This notebook concerns the DUF493 domain-containing protein from Lentisphaerota.

Target sequence: MVHQPHNEQQLQFPLLWHGRLLTVAPGDDVAAAVEGIYGGMQLADGVIKRGRSSSGGKYQSWELHAQLPDRATMLALFAALEAIPGVKMLL

Starting binder, the first incumbent: DNKKEKFYKPFDITYQERLYKLIQEFKDLLKEFGDPDDEEAIMLVRLLIKLFEQFDDPDNPEIVDIVLELYERMDKLKEKRKKKKQ

The two are predicted to dock like this:
Amino acid sequence: MVHQPHNEQQLQFPLLWHGRLLTVAPGDDVAAAVEGIYGGMQLADGVIKRGRSSSGGKYQSWELHAQLPDRATMLALFAALEAIPGVKMLL
Amino acid sequence: DNKKEKFYKPFDITYQERLYKLIQEFKDLLKEFGDPDDEEAIMLVRLLIKLFEQFDDPDNPEIVDIVLELYERMDKLKEKRKKKKQ
């Protein structure tokens, strides 16, 4: 008998999370939206810093850090981040 | 104090879904363009190979550079296709 379950990694909370957000350049309006999302979710330790730009200058990366108290907060954060206009990918 | 707090990047189903969407967009462009001699299509394939080579290490900062460049090249291919249709 063989099965190949599609398992999510078991995460331990609270989670010291590091993520990367890729946006259209320059992305300052997206960064402001991220700060608002952190505040609205009571993630007072949340950080966003500008990262690398694409070679052609059309895209911008951002380094994100936050302490996430549980999986529900993590999933809500990821969904909110992906909904921001100008976001291309969350890594 | 030289302690460093380690931040973790969760590998989960939403990460997989985001990668699948990117891969699907590339596959669609490759099917429509189809020309193995097209420099933009060749570069996209090279970038995708580089991404797969780094796939097992999501914390690797090189992944960011690869994905940023992939988006640049996908845009160029889309623009080339629009002009070809005209």
């Amino acid at each position: 008998m063989v099965h190949q379950p599609h398992n999510e990694q078991q995460l331990q909370f609270p989670l010291l999370w590091h993520g990367r957000l890729l946006t259209v350049a320059p992305g300052d309006d997206v960064a402001a939206a991220v700060e608002g999302i952190y505040g609205g979710m009571q993630l007072a330790d949340g950080v966003i810093k500008r990262g690398r730009s694409s070679s052609g200058g059309k895209y911008q990366s951002w380094e994100l850090h936050a302490q996430l108290p549980d999986r529900a907060t993590m999933l809500a954060l990821f969904a909110a981040l992906e909904a921001i206009p100008g976001v291309k990918m969350l890594l | 104090d030289n302690k460093k707090e380690k931040f973790y990047k969760p590998f989960d189903i939403t990460y997989q879904e985001r990668l699948y969407k990117l891969i699907q967009e590339f596959k669609d462009l490759l099917k429509e363009f189809g020309d193995p001699d097209d420099e933009e299509a060749i570069m996209l394939v090279r970038l995708l190979i580089k991404l797969f080579e780094q796939f097992d290490d999501p914390d690797n900062p090189e992944i960011v550079d690869i994905v940023l460049e992939l988006y640049e090249r996908m845009d160029k291919l889309k623009e080339k296709r629009k002009k070809k249709k005209q």

Nothing here was measured at the bench: a model predicted every structure, and each effect was called from that model's own score for the interface.

## Mutant 1: E69Q

E69 sat on the binder's third helix, where its side chain hydrogen-bonded to the target's S55. The substitution swapped a negatively charged side chain for a neutral one of nearly the same size and shape.

Provided E69Q was present, the binder's predicted hold on the target stayed about the same. The incumbent was kept.

In the model, Q69 made no lasting contact with the target, and the binder settled into a slightly different pose. L68 lost its packing on the target's Q60, and E72 lost its packing on K58. The bond to S55 was probably a minor contributor, since losing it cost so little here.

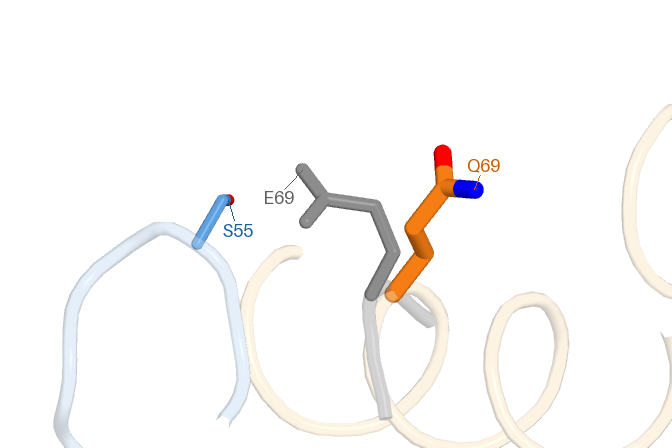
In this close-up of E69Q, the old side chain is gray, the new one orange and the target's S55 blue. In every panel, a dashed line is a polar contact in that particular model; a bond that most other predictions lack is treated as absent in the text.

## Mutant 2: I13E

I13 lay at the start of the binder's first helix, with its greasy side chain against the target's E8. The substitution put a negative charge there instead.

Record: substitution set I13E; predicted standing against the incumbent: outperforms it. I13E was carried forward as the new incumbent.

E13 had no steady partner on the target in this model, so the contacts do not explain the gain. One possible reason is that a greasy side chain gained little beside a charged residue, and a polar one was better suited to that edge.

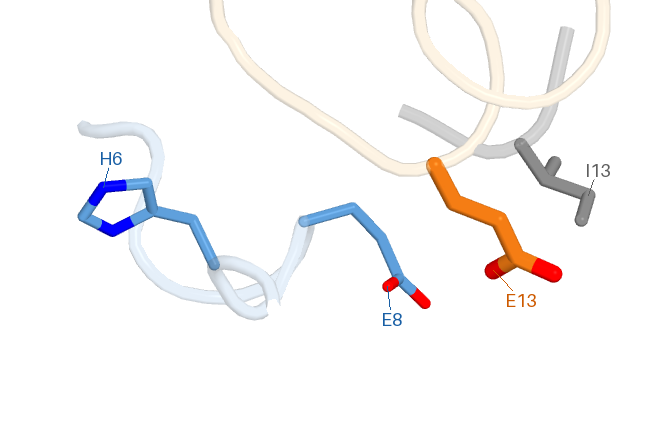
This close-up shows I13E with the target's H6 and E8.

## Mutant 3: R18M

R18, on the first helix, formed a salt bridge with the target's E82. Its side chain also hydrogen-bonded to the backbone of L90 and packed on L90 itself. The substitution kept a long side chain but removed the charge.

In our computational screen, R18M was predicted to weaken binding. The incumbent stood.

M18 packed on the target's M89 and L91, and P10 picked up a contact with F78. The pose moved, however: F7 came away from H65 and A66, and Y8 lost its backbone bond to H18. Methionine could replace the greasy contact but not the salt bridge or the hydrogen bond, which is the likely reason for the loss.

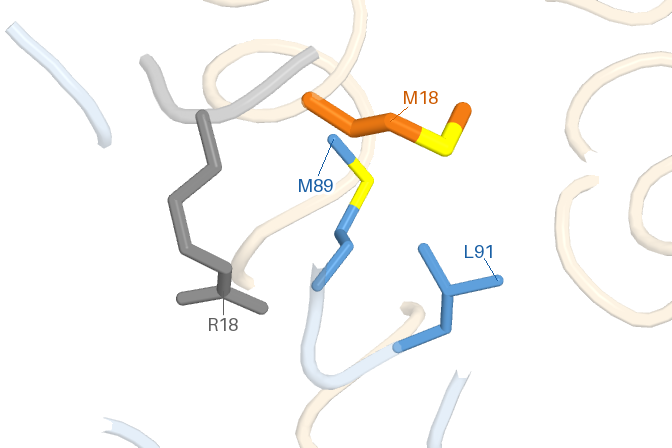
This close-up shows R18M with the target's M89 and L91, the old binder laid onto the new pose.

## Mutant 4: I63R and E69N

This mutant carried two substitutions on the third helix. I63 barely reached the target's L91. E69 bonded to S55 through both that residue's side chain and its backbone, and also packed against it. Arginine replaced the first and asparagine, shorter and neutral, the second.

The I63R, E69N variant was predicted to bind less strongly. It was set aside.

R63 packed on L91, while N69 had no steady contact. P10 gained M74 and F78, and R18 gained packing on E82. Against that, E5 lost L16, F7 lost A66 and D12 lost L11. Asparagine may have been too short to reach S55, but the two changes came together and the loss cannot be assigned to either.

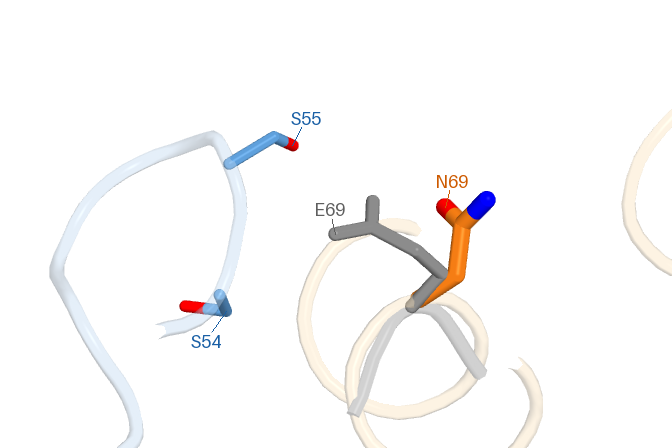
This close-up shows E69N with the target's S54 and S55.

## Mutant 5: D75E

D75, near the end of the third helix, formed a salt bridge with the target's K58, packed on K58 and Y59, and hydrogen-bonded to Y59. The substitution kept the negative charge and lengthened the side chain.

Provided D75E was present, the predicted hold was again about the same, and the incumbent remained.

E75 kept its packing and hydrogen bond with Y59 but dropped K58. Small contacts appeared elsewhere, P10 with L15 and V67 with L91. The lysine contact was probably not essential, at least while Y59 was still engaged.

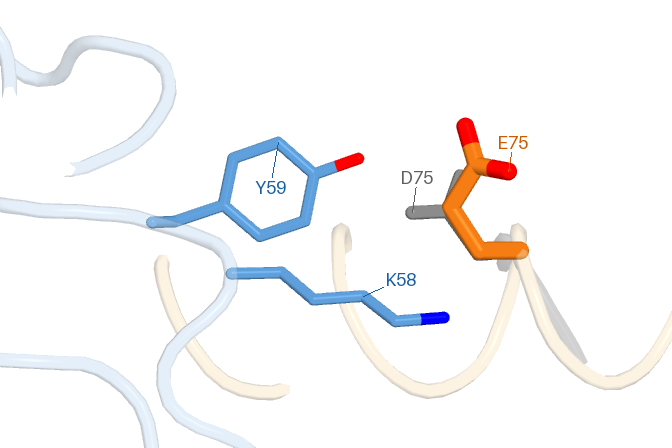
This close-up shows D75E with the target's K58 and Y59.

## Mutant 6: Y15H and D65N

Y15, on the first helix, packed on the target's L91. D65, on the third helix, made a salt bridge with R52 and packed on it. Histidine replaced the tyrosine, and neutral asparagine replaced the aspartate.

Record: substitution set Y15H, D65N; predicted standing against the incumbent: underperforms it. Neither change was kept.

H15 still packed on L91, and N65 still touched R52, now through a hydrogen bond in place of the salt bridge. The pose shifted, taking E5 off L16 and F7 off L16 and W17. Losing the opposite charge beside R52 may have hurt, but the pair does not show which substitution mattered.

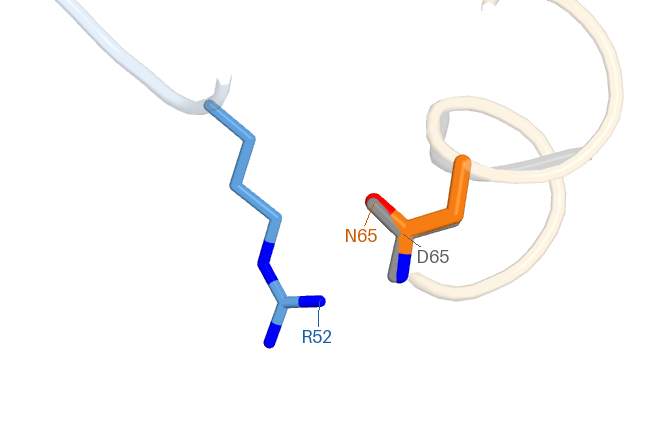
This close-up shows D65N with the target's R52.

## Mutant 7: R18K

The substitution returned to R18, still joined to E82 by a salt bridge and to L90 by packing and a backbone hydrogen bond. Lysine kept the positive charge on a slimmer side chain.

In our computational screen, R18K was predicted to weaken binding. The arginine stayed.

K18 retained both the salt bridge and the bond to the backbone of L90, but packed on M89 instead of L90. The pose shifted, and F7 lost L16, H65 and A66, while Y8 gained L11. Positive charge alone was apparently not enough; arginine's broader head group may have suited this mixed greasy and polar spot better.

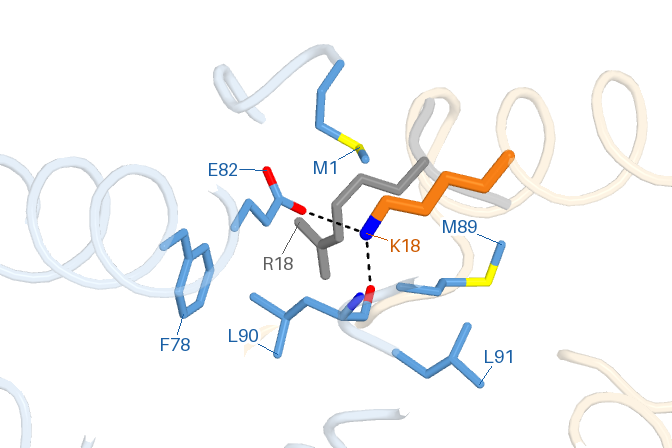
This close-up shows R18K with the target's M1, F78, E82, M89, L90 and L91.

## Mutant 8: P10A and L68R

P10, in the loop before the first helix, packed on the target's L11 and W17. L68, on the third helix, packed on six residues: L22, R52, S53, S54, Y59 and Q60. Alanine trimmed the proline, and arginine put a long charged side chain where the leucine had been.

The P10A, L68R variant was expected to bind less strongly, again only as a prediction. The incumbent was unchanged.

A10 had no steady contact, and R68 kept only S54 and Y59. After a shift in pose, R18 and L19 reached L91 and V67 reached M89, but E5 lost L16, and F7 lost L16 and W17. Both substitutions gave up greasy contact, a plausible cause, though their shares cannot be separated.

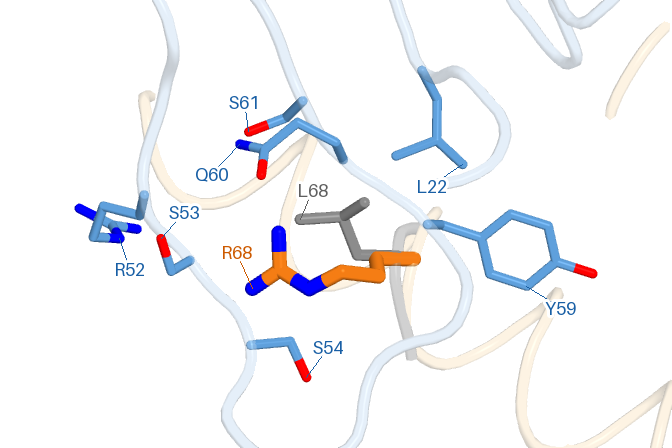
This close-up shows L68R with the target's L22, R52, S53, S54, Y59, Q60 and S61.

## Mutant 9: K9Y and L19I

K9, in the loop before the first helix, packed on the target's L91 and lay close to R20, another positive charge. L19, on the first helix, barely touched M89 and L91. Tyrosine replaced the lysine, and isoleucine, a same-sized greasy residue, replaced the leucine.

Provided K9Y and L19I were both present, the binder's hold on the target was predicted to tighten. The pair was carried forward together in a new incumbent.

Y9 hydrogen-bonded to H18 and E63 and packed on H18, G19 and R20. I19 touched the target as little as L19 had. Y8 gained L15, while D75 lost K58. Removing a like charge near R20 and adding an aromatic ring probably helped, but L19I was never tried alone, so the credit stays shared.

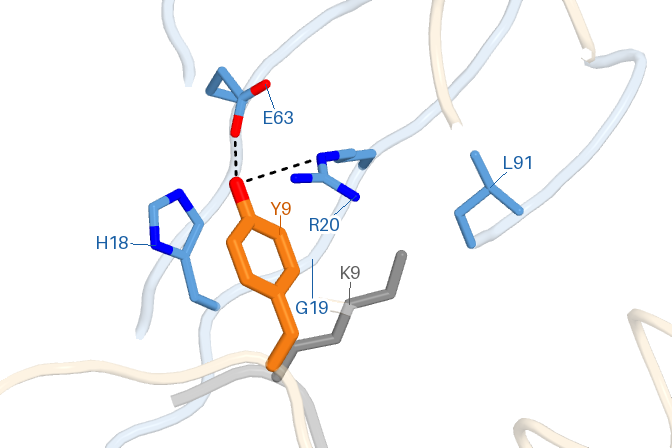
This close-up shows K9Y with the target's H18, G19, R20, E63 and L91.

## Mutant 10: D12N

D12, at the end of the same loop, packed on the target's L11. The substitution removed its negative charge and left its size almost unchanged.

Record: substitution set D12N; predicted standing against the incumbent: far underperforms it. D12 was retained.

N12 left L11 and only grazed M74 and F78. R18 gained a salt bridge with E82 but lost F78, F7 lost A66, and Y9 lost its bond to E63. The missing charge is the obvious difference, yet D12 had no charged partner on the target, so the contacts do not account for so large a drop.

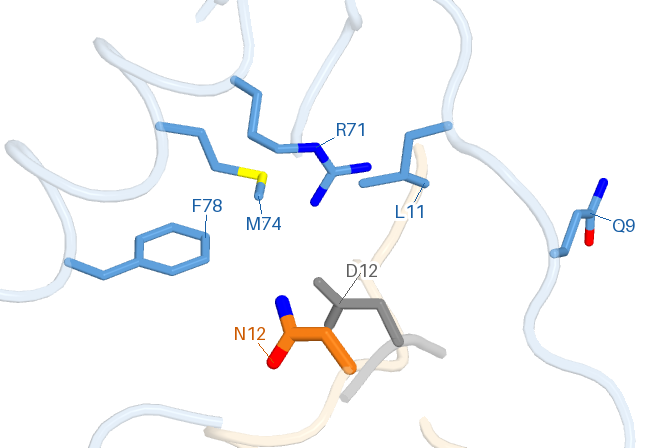
This close-up shows D12N with the target's Q9, L11, R71, M74 and F78.

## Mutant 11: R18K

The lysine substitution was repeated on the new incumbent. Here R18 packed on the target's F78 and L90 and hydrogen-bonded to the backbone of L90, with no salt bridge to E82.

In our computational screen, R18K was predicted to weaken binding, this time by a large margin. Arginine was kept again.

K18 gained the salt bridge with E82 and kept the backbone bond, but exchanged F78 and L90 for M89. Y8 gained L11 and L68 gained S61, while F7 lost A66 and Y9 lost G19 and E63. As before, a charge pair did not make up for the arginine, probably because lysine packed less well there.

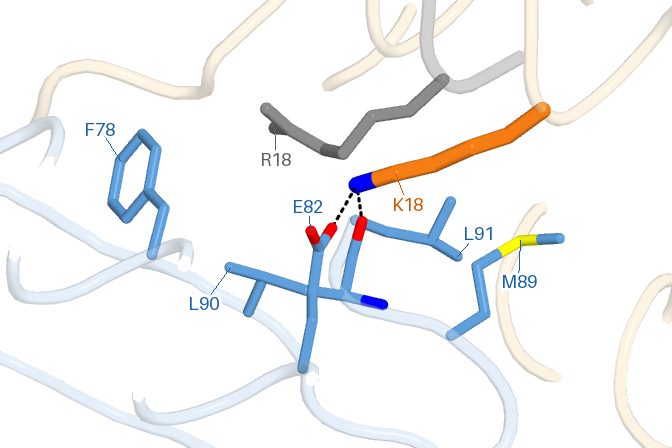
This close-up shows R18K in the later incumbent with the target's F78, E82, M89, L90 and L91.

## Mutant 12: Y71M

Y71, on the third helix, packed on the target's Y59 and K88, and its side chain hydrogen-bonded to the backbone of K88. Methionine offered a flexible, greasy replacement with no hydroxyl.

The Y71M variant was predicted to bind far less strongly. The tyrosine stayed.

M71 still packed on Y59 and K88 and added L22, but the hydrogen bond was gone. R18 also lost F78, and L68 lost Q60. Greasy contact survived, so the likely cost was the tyrosine's polar group, its aromatic ring, or both.

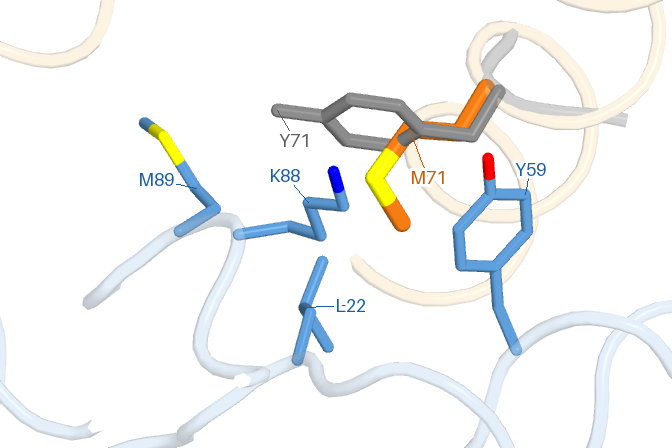
This close-up shows Y71M with the target's L22, Y59, K88 and M89.

## Mutant 13: Y15E and D65N

Y15 again packed on the target's L91, and D65 again held R52 by a salt bridge and packing. Glutamate replaced the tyrosine, and asparagine the aspartate.

Provided Y15E and D65N were both present, the predicted hold loosened greatly. The incumbent was kept.

E15 still lay against L91, and N65 hydrogen-bonded to R52 and packed on it. The pose shifted; L68 gained S61, but F7 lost L16, H65 and A66. A negative charge against a leucine is a poor match and probably contributed, although this pair alone could not separate the two effects.

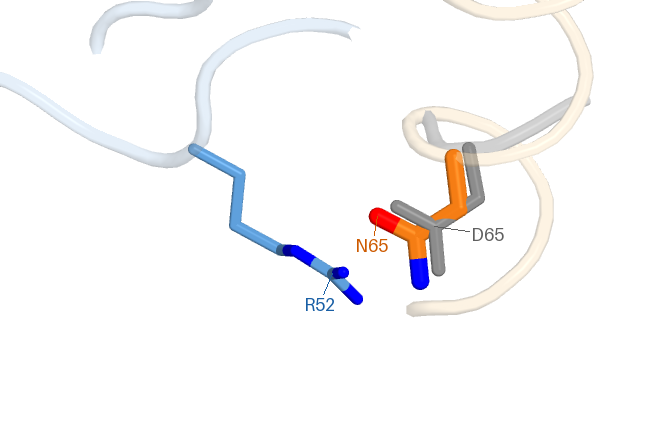
This close-up shows D65N in the later incumbent with the target's R52.

## Mutant 14: V67L

V67, on the third helix, packed on the target's L22 and L91. The substitution made a greasy side chain slightly larger.

Record: substitution set V67L; predicted standing against the incumbent: far underperforms it. Valine remained.

L67 kept both contacts and added M89. I19 also reached M89, L68 reached S61, and R18 paired with E82. Yet the pose shifted, with F7 losing H65 and A66, and Y8 losing L15. The extra bulk may have pushed the binder out of its best fit.

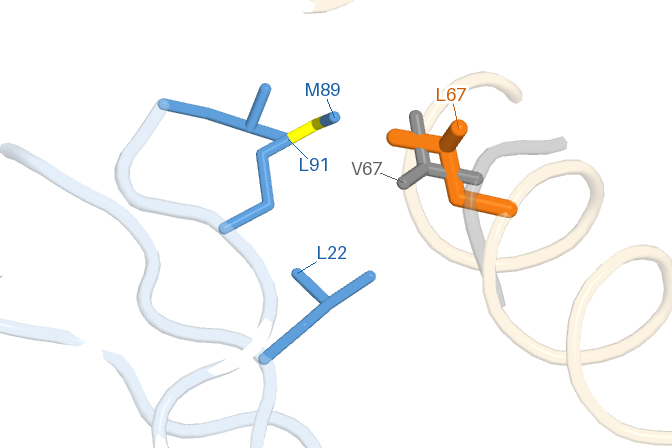
This close-up shows V67L with the target's L22, M89 and L91.

## Mutant 15: Y15E

Here the glutamate substitution was made alone, replacing the tyrosine that packed on the target's L91.

In our computational screen, Y15E was predicted to weaken binding by a large margin. Y15 was retained.

E15 had no steady contact with the target, and F7 lost L16, W17 and H65. With D65 untouched, the glutamate was enough by itself to produce a large predicted loss, probably because a charged side chain suited the greasy surface near L91 poorly.

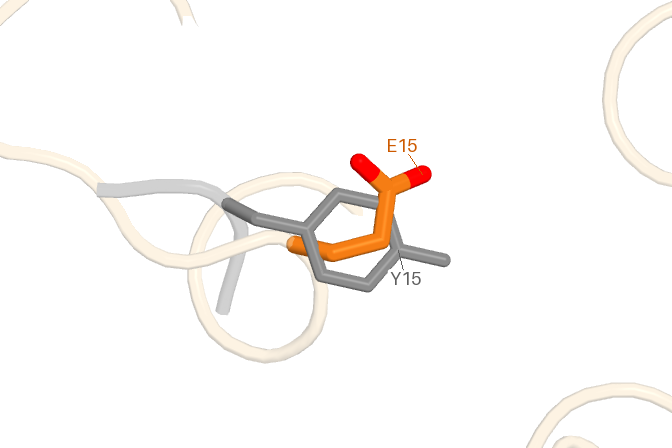
This close-up shows Y15E with the old binder laid onto the new pose, and no target residue is close enough to be drawn.

## Mutant 16: E13R

E13, brought in by I13E, formed a salt bridge with the target's R71 in the current incumbent. The substitution reversed its charge.

The E13R variant was predicted to bind far less strongly. Glutamate was kept.

R13 had no steady contact. R18 gained a salt bridge with E82 and D75 regained one with K58, but F7 lost W17 and A66, and Y9 lost G19. Placing a positive charge near R71, where a negative one had paired with it, is the likely problem.

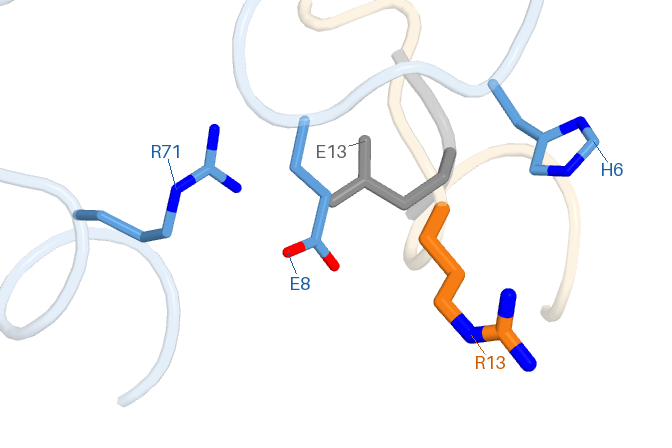
This close-up shows E13R with the target's H6, E8 and R71.

## The final incumbent

The best design carried I13E, K9Y and L19I, and was predicted to bind far more strongly than the starting binder.

Final sequence: DNKKEKFYYPFDETYQERIYKLIQEFKDLLKEFGDPDDEEAIMLVRLLIKLFEQFDDPDNPEIVDIVLELYERMDKLKEKRKKKKQ

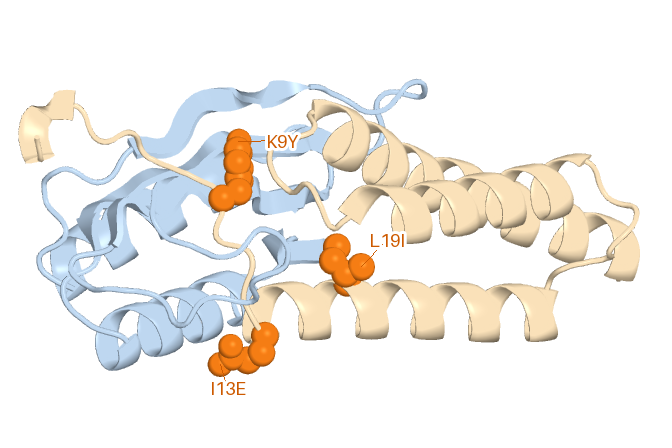
The whole final complex is shown with the target pale blue, the binder pale orange and the side chains that differ from the start as orange spheres.

## What this target wants from a binder

The predictions favored a binder that used both its first loop and two helices. In the loop, F7 sat among the target's L16, W17, H65 and A66. It was never substituted, but it lost some of those contacts in every mutant predicted to be weaker except Y71M, so keeping it seated looks important. Tyrosine at position 9 suited H18, R20 and E63, though its benefit was tested only alongside L19I. D12 should stay acidic, for reasons the contacts do not reveal.

On the first helix, position 13 favored glutamate, near R71, over isoleucine or arginine. Position 15 favored tyrosine against L91 and tolerated glutamate badly; histidine was tried only with D65N. Position 18 favored arginine, since neither lysine nor methionine replaced it.

On the third helix, position 67 favored valine over the bulkier leucine, and position 71 favored tyrosine, which can both pack and hydrogen-bond. L68 suited its broad contact patch, and D65 suited R52, but both were tested only in combinations. Positions 69 and 75 were more forgiving: E69Q and D75E changed little, while E69N was tried only with I63R.

The predictions advise against positive charge near R71, negative charge against L91, and added bulk at position 67. They also warn against judging a substitution by its own new contacts, because several mutants gained some locally while the rest of the interface slipped.